# Tuning a minibinder against CutA, swap by swap

The target is CutA, a periplasmic divalent cation tolerance protein from Alphaproteobacteria: MTEAAKGVIVLYTTWPDRESVERAAGRLLEDRLIACANILGESRSIYRWEGEVQSEREIIALFKTSAGAAERTRDALLALHPYDEPCILALESTAPLSASGFTDWVREQTA

The starting binder is a 71-residue minibinder: SSAEWLRRLEEKLPSLQRRLAELLRQIEAAGEPSEEQRRRRRSLIVQIGILKQVIPEKRAALARAAAQAQQ

Modelled complex:
């Protein structure tokens, strides 16, 4: 098992509203695809789309999952997300620098 | 709202099915899938499977809520 395979994967995501992210998080927990979700407050997303700069209010959510569950969790998020092309970024944690009790718990919740 | 979220999922399912069908045609034409195509095929199959489970669950939940509200 590689160092990356031992660590928590954090899926950084953005959502159009709190209701949609909470519904997705509930299903992911039910399916044991994540250990937890951190749903942050409002953010402003500024980006270029079809040649124009856009500004939207969005909700940032962080999903904590294991390396073994991350691919299926990404696919569940892609399916459940209201956007066709959602922001879903997988961020690897540095396992030796992470709290092992927490990373073990995440692995156990997503086994 | 729950109804809006359900409508978005219902619109997404046929789109994912069309994407999978197109990918399968590309693989057949090539004779063997590349590693990227294998990953995309697996992902689309999982996504479609999830929506096929979630959509009827949410329709049933909304129908029950609507029936209760009409008392």
């Amino acid at each position: 098992m590689t160092e990356a395979a031992k660590g928590v994967i954090v899926l950084y995501t953005t959502w159009p509203d709190r209701e949609s992210v909470e519904r997705a998080a509930g299903r992911l927990l039910e399916d044991r695809l994540i250990a937890c979700a951190n749903i942050l407050g409002e953010s402003r997303s500024i980006y270029r789309w079809e040649g124009e700069v856009q500004s939207e209010r969005e909700i940032i959510a962080l999903f904590k999952t294991s390396a073994g569950a991350a691919e299926r969790t990404r696919d569940a998020l892609l399916a459940l997300h209201p956007y066709d092309e959602p922001c879903i970024l997988a961020l690897e944690s540095t396992a030796p620098l992470s709290a092992s009790g927490f990373t073990d718990w995440v692995r156990e919740q997503t086994a | 709202s729950s109804a809006e979220w359900l409508r978005r999922l219902e619109e997404k399912l046929p789109s994912l099915q069309r994407r999978l069908a197109e990918l399968l045609r590309q693989i057949e034409a090539a004779g063997e899938p590349s590693e990227e195509q294998r990953r995309r095929r697996r992902s689309l199959i999982v996504q479609i499977g999830i929506l096929k489970q979630v959509i009827p669950e949410k329709r049933a939940a909304l129908a029950r809520a609507a029936a209760q509200a009409q008392q």

The site spans two helical stretches of the target, roughly E19 to R27 and R72 to L80, and the loop from H81 to E85. It mixes the nonpolar A76, L78, A79, L80 and P82 with the basic R23 and R27 and the acidic E19, D75, D84 and E85. The binder meets it with two helices, the first carrying positions 2 to 19 and the second positions 42 to 58, among others.

All structures and binding effects here are predicted by computer, and none is measured in a laboratory. Each mutant is made from and compared with the template, the best design up to that point. Swaps are always in the binder.

Mutant 1 is R8P+L9T+Q53R. In the template, R8 forms a salt bridge with target D17 and rests on P82, L9 lies against target L80, and Q53 hydrogen-bonds to target R27. Computed binding goes down sharply, and no reliable bound arrangement emerges. Proline may disrupt the first helix, threonine offers less nonpolar surface, and arginine may repel target R27, but these effects cannot be separated.

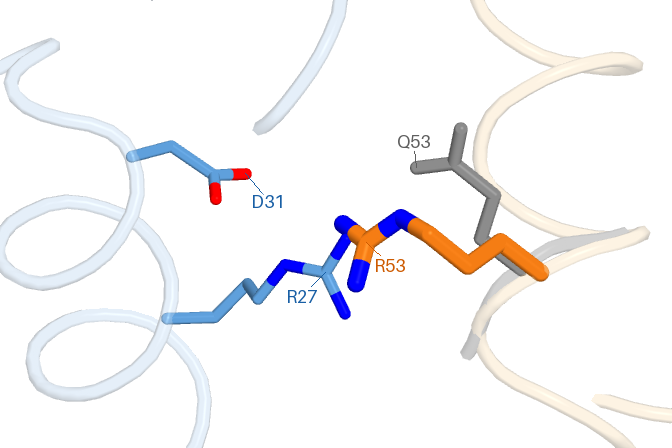
Q53R overlaid on the template's pose near target R27 and D31, with the old side chain gray, the new one orange and target residues blue. Each close-up shows one of several predicted models, with close polar atoms joined by dashes; the text follows the consensus of the predictions, so the two can differ.

Mutant 2 is S1N+R42Y. S1 makes a backbone hydrogen bond to target E19, and R42 pairs with target E71. This mutant is predicted to bind more weakly. N1 keeps the backbone bond, which needs no particular side chain, while Y42 only grazes target E71, R72 and D75. The lost salt bridge is a possible cause, though neither swap is tested alone.

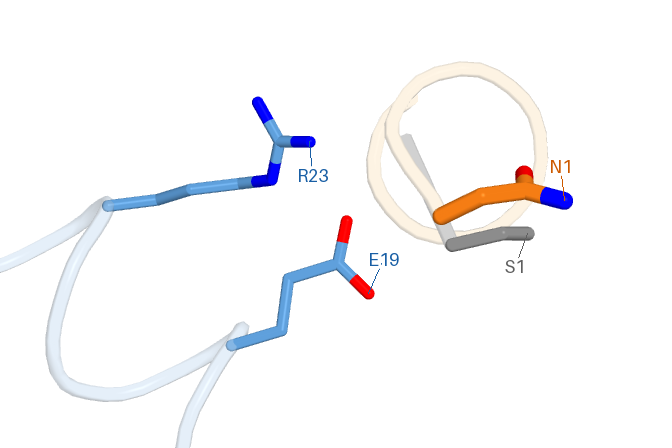
S1N beside target E19 and R23.

Mutant 3 is S2D+S43N+I50F. S2 hydrogen-bonds to target E19 and R23, S43 hydrogen-bonds to target D75, and I50 sits on target A76, A79 and L80. The modelled interaction gets weaker. D2 gains a salt bridge with target R23 and F50 covers the same patch as before, but N43 loses the bond to D75. Binder R42 also parts from target E71, and binder V54 from target L80, so the larger side chains may be displacing the second helix.

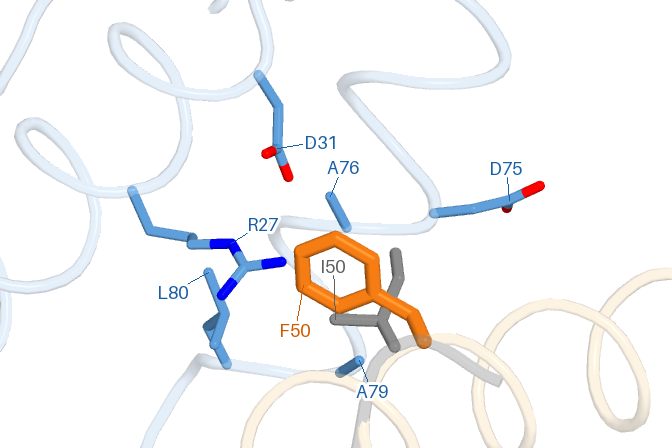
I50F among target R27, D31, D75, A76, A79 and L80.

Mutant 4 is R8M alone, replacing the arginine that pairs with target D17 and leans on P82. It comes out ahead in the prediction and becomes the template. M8 nestles against both H81 and P82 of the target. The salt bridge is gone, as is the backbone bond from binder S2 to target E19, which suggests that a flexible nonpolar chain against these rings is worth more than an exposed charge pair.

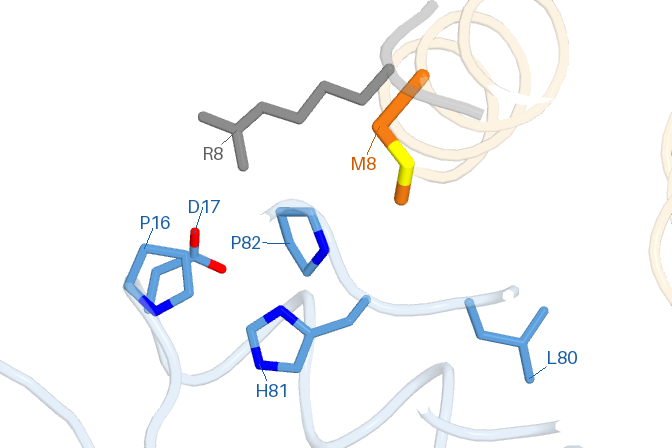
R8M with target P16, D17, L80, H81 and P82.

Mutant 5 is W5R, which replaces a tryptophan lying across target R23 and L80. The modelled interaction gets much weaker, and the binder finds no dependable position. The broad indole ring can cover both a leucine and the hydrocarbon stem of an arginine. R5 probably gives up that cover while bringing a positive charge close to target R23.

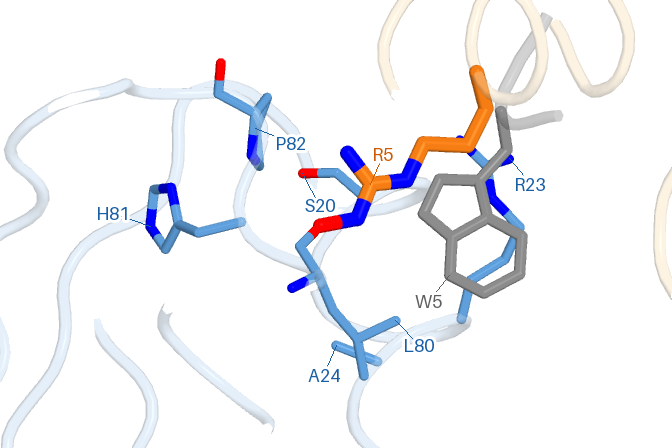
W5R with target S20, R23, A24, L80, H81 and P82.

Mutant 6 is K12I+E57D. K12 hydrogen-bonds to the backbone of target L78, H81 and Y83 and touches A79. E57 forms a salt bridge with target R27, though it also lies near the like-charged target E30. Computed binding goes down steeply, leaving no trustworthy complex. Isoleucine cannot donate side-chain hydrogen bonds, and aspartate has a shorter reach than glutamate, so either swap could contribute.

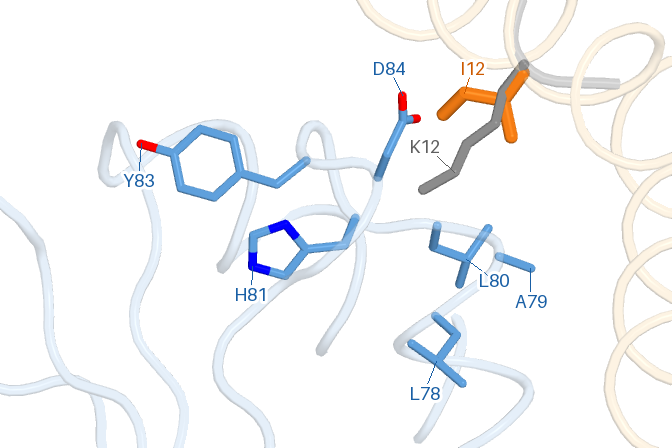
K12I overlaid on the template's pose, with target L78, A79, L80, H81, Y83 and D84.

Mutant 7 is V46K+Q47W. V46 rests on target D75, and Q47 lies along target D75, L78 and A79. The pair comes out far behind in the prediction, with no settled binding mode. Lysine might seem a natural partner for D75, but both new side chains are larger, and crowding against the target helix is a plausible explanation.

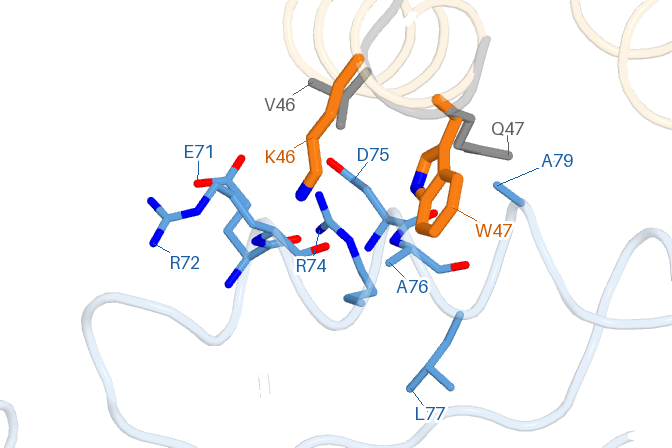
Q47W and V46K overlaid on the template's pose, with target E71, R72, R74, D75, A76, L77 and A79.

Mutant 8 is V46I+E57G, changing the valine on target D75 and the glutamate paired with target R27. It is predicted to bind much more weakly. I46 still touches D75, whereas G57 has no lasting contact. Farther away, binder K12 trades the backbone of target Y83 for that of A79, and binder R19 loses its salt bridge with target E85. Glycine is the likelier culprit, since it removes a charge pair and tends to loosen a helix.

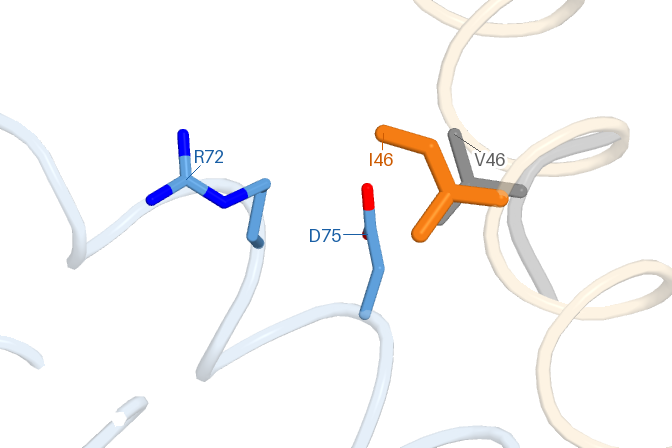
V46I next to target R72 and D75.

Mutant 9 is K12M alone, at the lysine that bonds to the backbone of target L78, H81 and Y83. The modelled interaction gets far weaker, and no convincing complex forms. Methionine is similarly long and flexible but lacks the charged amino group. Lysine's tip probably caps the end of the target helix, where backbone carbonyls are left wanting a hydrogen-bond donor.

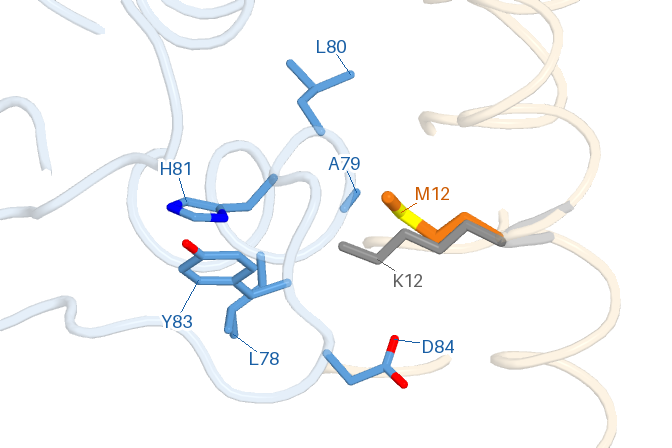
K12M overlaid on the template's pose, with target L78, A79, L80, H81, Y83 and D84.

Mutant 10 is E4R+L9Q. E4 sits near the like-charged target E19, and L9 contacts target L80. Computed binding goes down by a wide margin. R4 removes the like-charge pairing but finds no stable partner, while Q9 stays on L80 and hydrogen-bonds to its backbone. Further contacts appear, including binder Q53 with target R27, although binder R19 loses target E85. The added bonds may not repay the cost of putting a polar amide against a leucine.

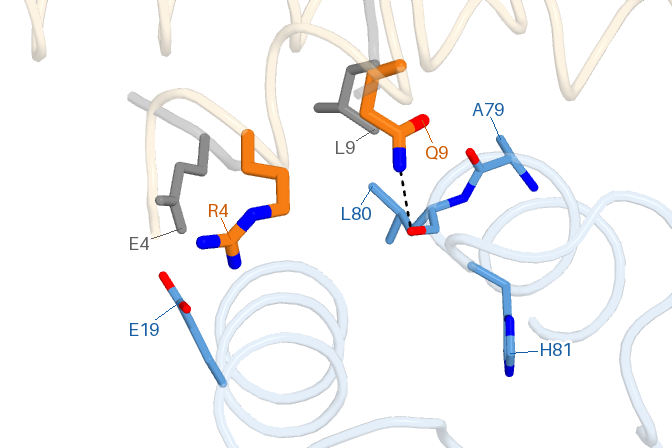
L9Q and E4R with target E19, A79, L80 and H81.

Mutant 11 is M8Y+R19K. M8 lies against target H81 and P82, and R19 pairs with target E85. This mutant comes out well behind in the prediction. Y8 touches P82 but not H81, K19 pairs with target D84 instead, and binder K12 shifts from the backbone of target Y83 to that of A79. The rigid ring may fit the loop less well than methionine, but the swaps are not separated here.

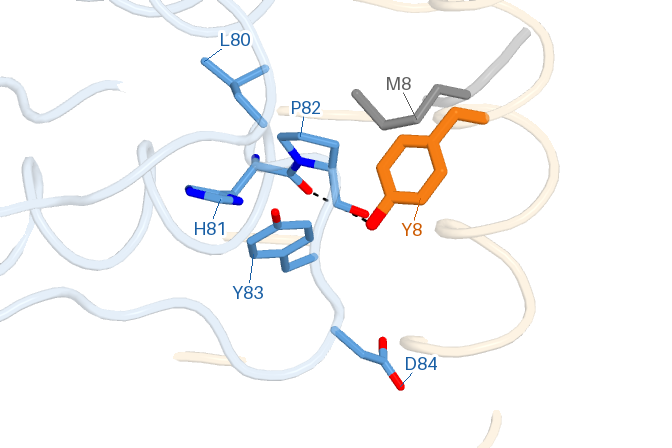
M8Y with target L80, H81, P82, Y83 and D84.

Mutant 12 is S43H+Q47V. S43 hydrogen-bonds to target D75, and Q47 spans target D75, L78 and A79. It is predicted to bind far more weakly, and its placement on the target is uncertain. Histidine may be too bulky for the serine's spot, and the short, branched valine may fail to cover what glutamine does.

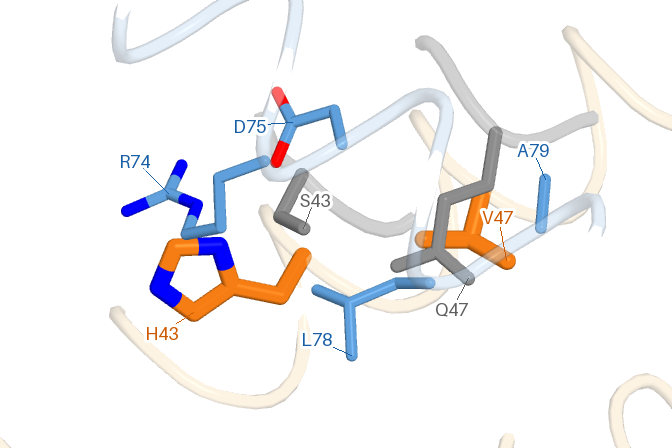
Q47V and S43H with target R74, D75, L78 and A79.

Mutant 13 is L9F, a single swap of the leucine that contacts target L80. The modelled interaction gets weaker. F9 still meets L80, but binder W5 leaves that residue and picks up target E19, S20 and P82, while binder S1 loses its backbone bond to E19. The larger ring seems to push its neighbor out of place.

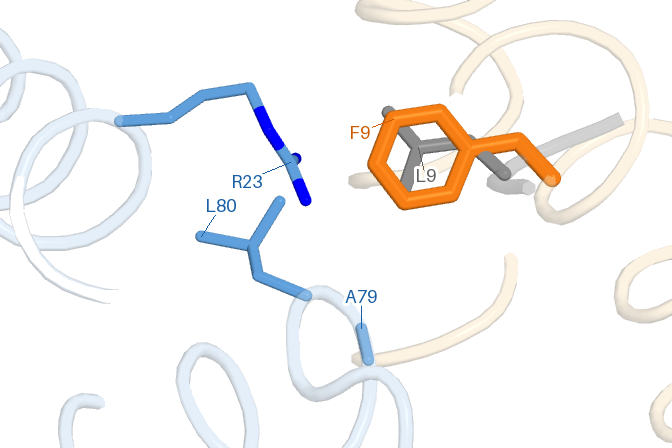
L9F with target R23, A79 and L80.

Mutant 14 is R42Q+Q47E+E57L. R42 and E57 form salt bridges with target E71 and R27 respectively, and Q47 lies on target D75, L78 and A79. Computed binding goes down greatly, and the complex cannot be placed with confidence. The swaps remove both charge pairs and put an acid beside target D75, so no one of them can be singled out.

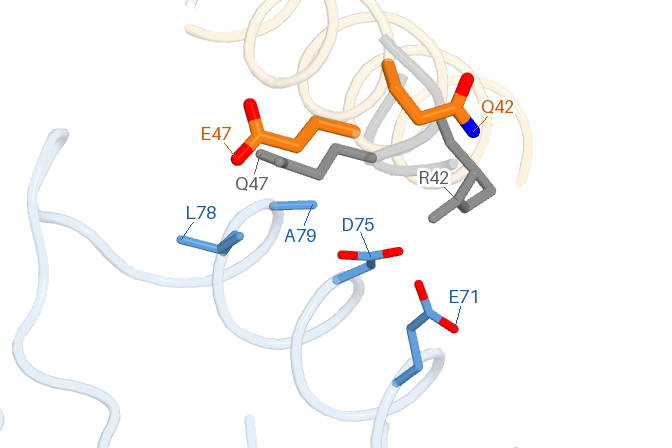
Q47E and R42Q with target E71, D75, L78 and A79.

Mutant 15 is S2A+R19K+R42E. S2 hydrogen-bonds to target R23, R19 pairs with target E85, and R42 with target E71. The combination is predicted to bind more tightly and becomes the template. A2 only brushes target E19 and R23, K19 pairs with target D84, and E42 has no persistent contact. These contacts do not explain the gain. They do show that the old bonds at positions 2 and 42 are dispensable in this combination, and K19's presence here casts more suspicion on M8Y in mutant 11.

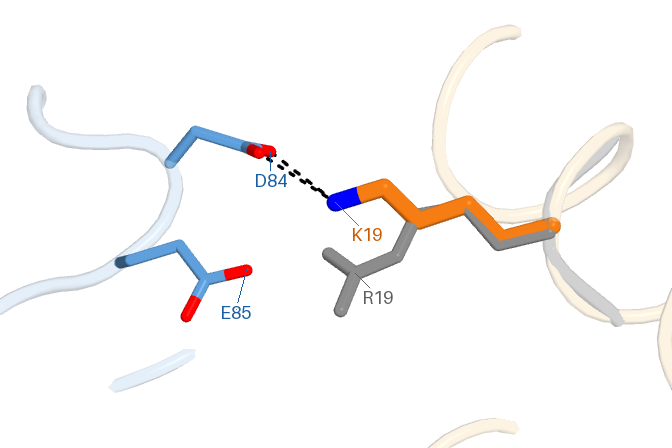
R19K beside target D84 and E85.

Mutant 16 is K12L+K19H. K12 bonds to the backbone of target L78, H81 and Y83, and K19 pairs with target D84. The modelled interaction gets much weaker, with no reliable docked structure. Like isoleucine and methionine, leucine offers those backbone groups no donor. Histidine, shorter and mostly uncharged, may add to the loss.

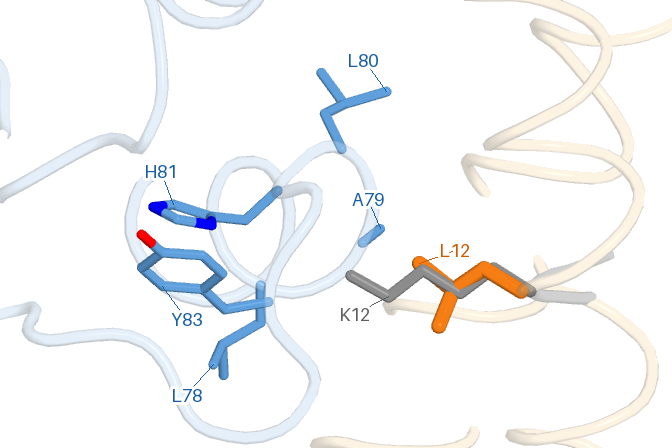
K12L overlaid on the template's pose, with target L78, A79, L80, H81 and Y83.

Mutant 17 is L9I, exchanging the leucine on target L80 for its isomer. It comes out behind in the prediction. I9 keeps that contact, binder A2 gains a backbone bond to target E19, and binder E4 moves away from E19, none of which accounts for the decline. Since phenylalanine also falls short, the position probably depends on leucine's particular shape as well as its nonpolar character.

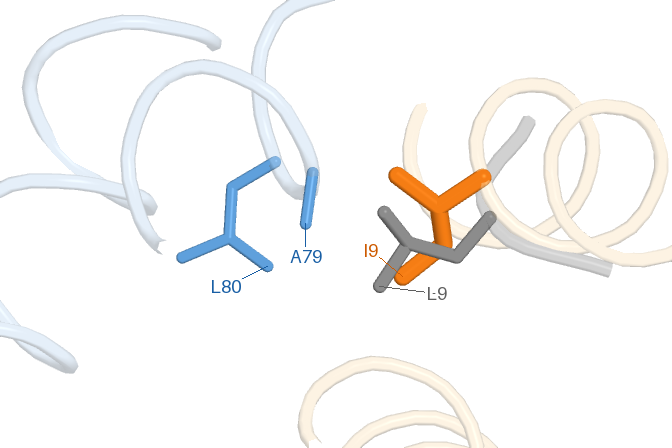
L9I next to target A79 and L80.

Mutant 18 is E11R+K58E. Neither E11 nor K58 has a sustained contact with the target. Computed binding goes up, and this mutant becomes the template. R11 and E58 make no sustained contact either, so the interface offers no direct explanation. Long-range electrostatics or steadier binder helices are possibilities.

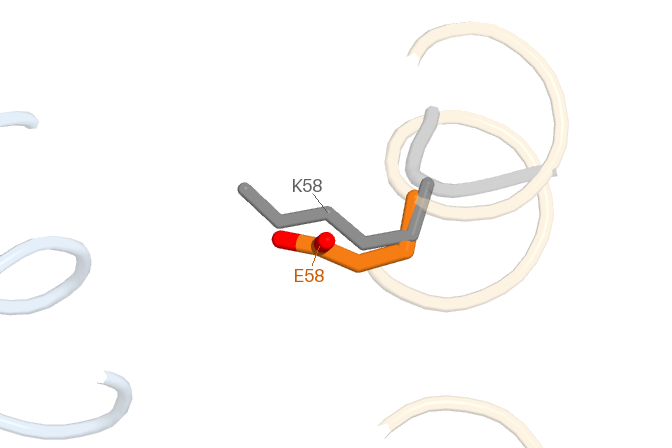
K58E, with no target residue close enough to be drawn.

The best design overall is mutant 18, which carries S2A+R8M+E11R+R19K+R42E+K58E. It is predicted to bind much more tightly than the starting binder, with a confidently modelled interface in which binder K19 reaches both D84 and E85 of the target.

Its sequence is: SAAEWLRMLERKLPSLQRKLAELLRQIEAAGEPSEEQRRRRESLIVQIGILKQVIPEERAALARAAAQAQQ

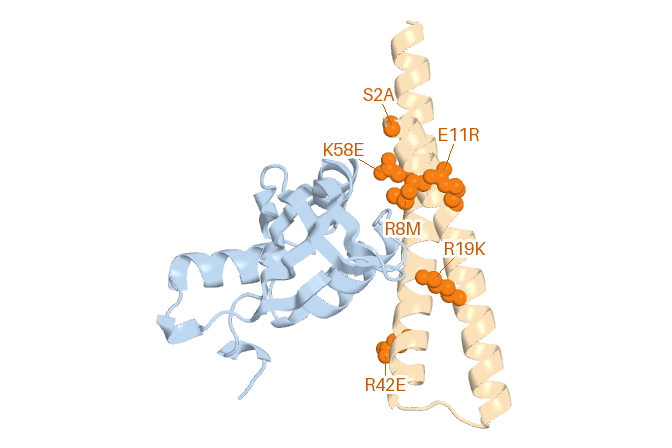
The whole final complex, with the target pale blue, the binder pale orange and the side chains that differ from the start as orange spheres.

On the binder's first helix, the predictions favor nonpolar cover for the target's L80 to P82 stretch: tryptophan at position 5 across R23 and L80, methionine at 8 against H81 and P82, and leucine at 9 on L80. They favor lysine at 12, bonding to the backbone of target L78, H81 and Y83. Single swaps support each of these choices. A positive residue at 19, facing target D84 and E85, also features in every template.

On the second helix, the predictions favor keeping a small S43 and V46 at target D75, Q47 along D75, L78 and A79, I50 on A76 and A79, and an acidic E57 opposite R27, though this evidence comes only from combined swaps. They disfavor nonpolar replacements for K12, arginine at 5, and changes of shape or polarity at 9. Bulkier residues against the target's D75 to L80 stretch, and proline or glycine within the helices, appear only in mutants that fall behind. The salt bridges to target D17 and E71 can be given up, and an extra hydrogen bond or charge pair is no guarantee of tighter predicted binding.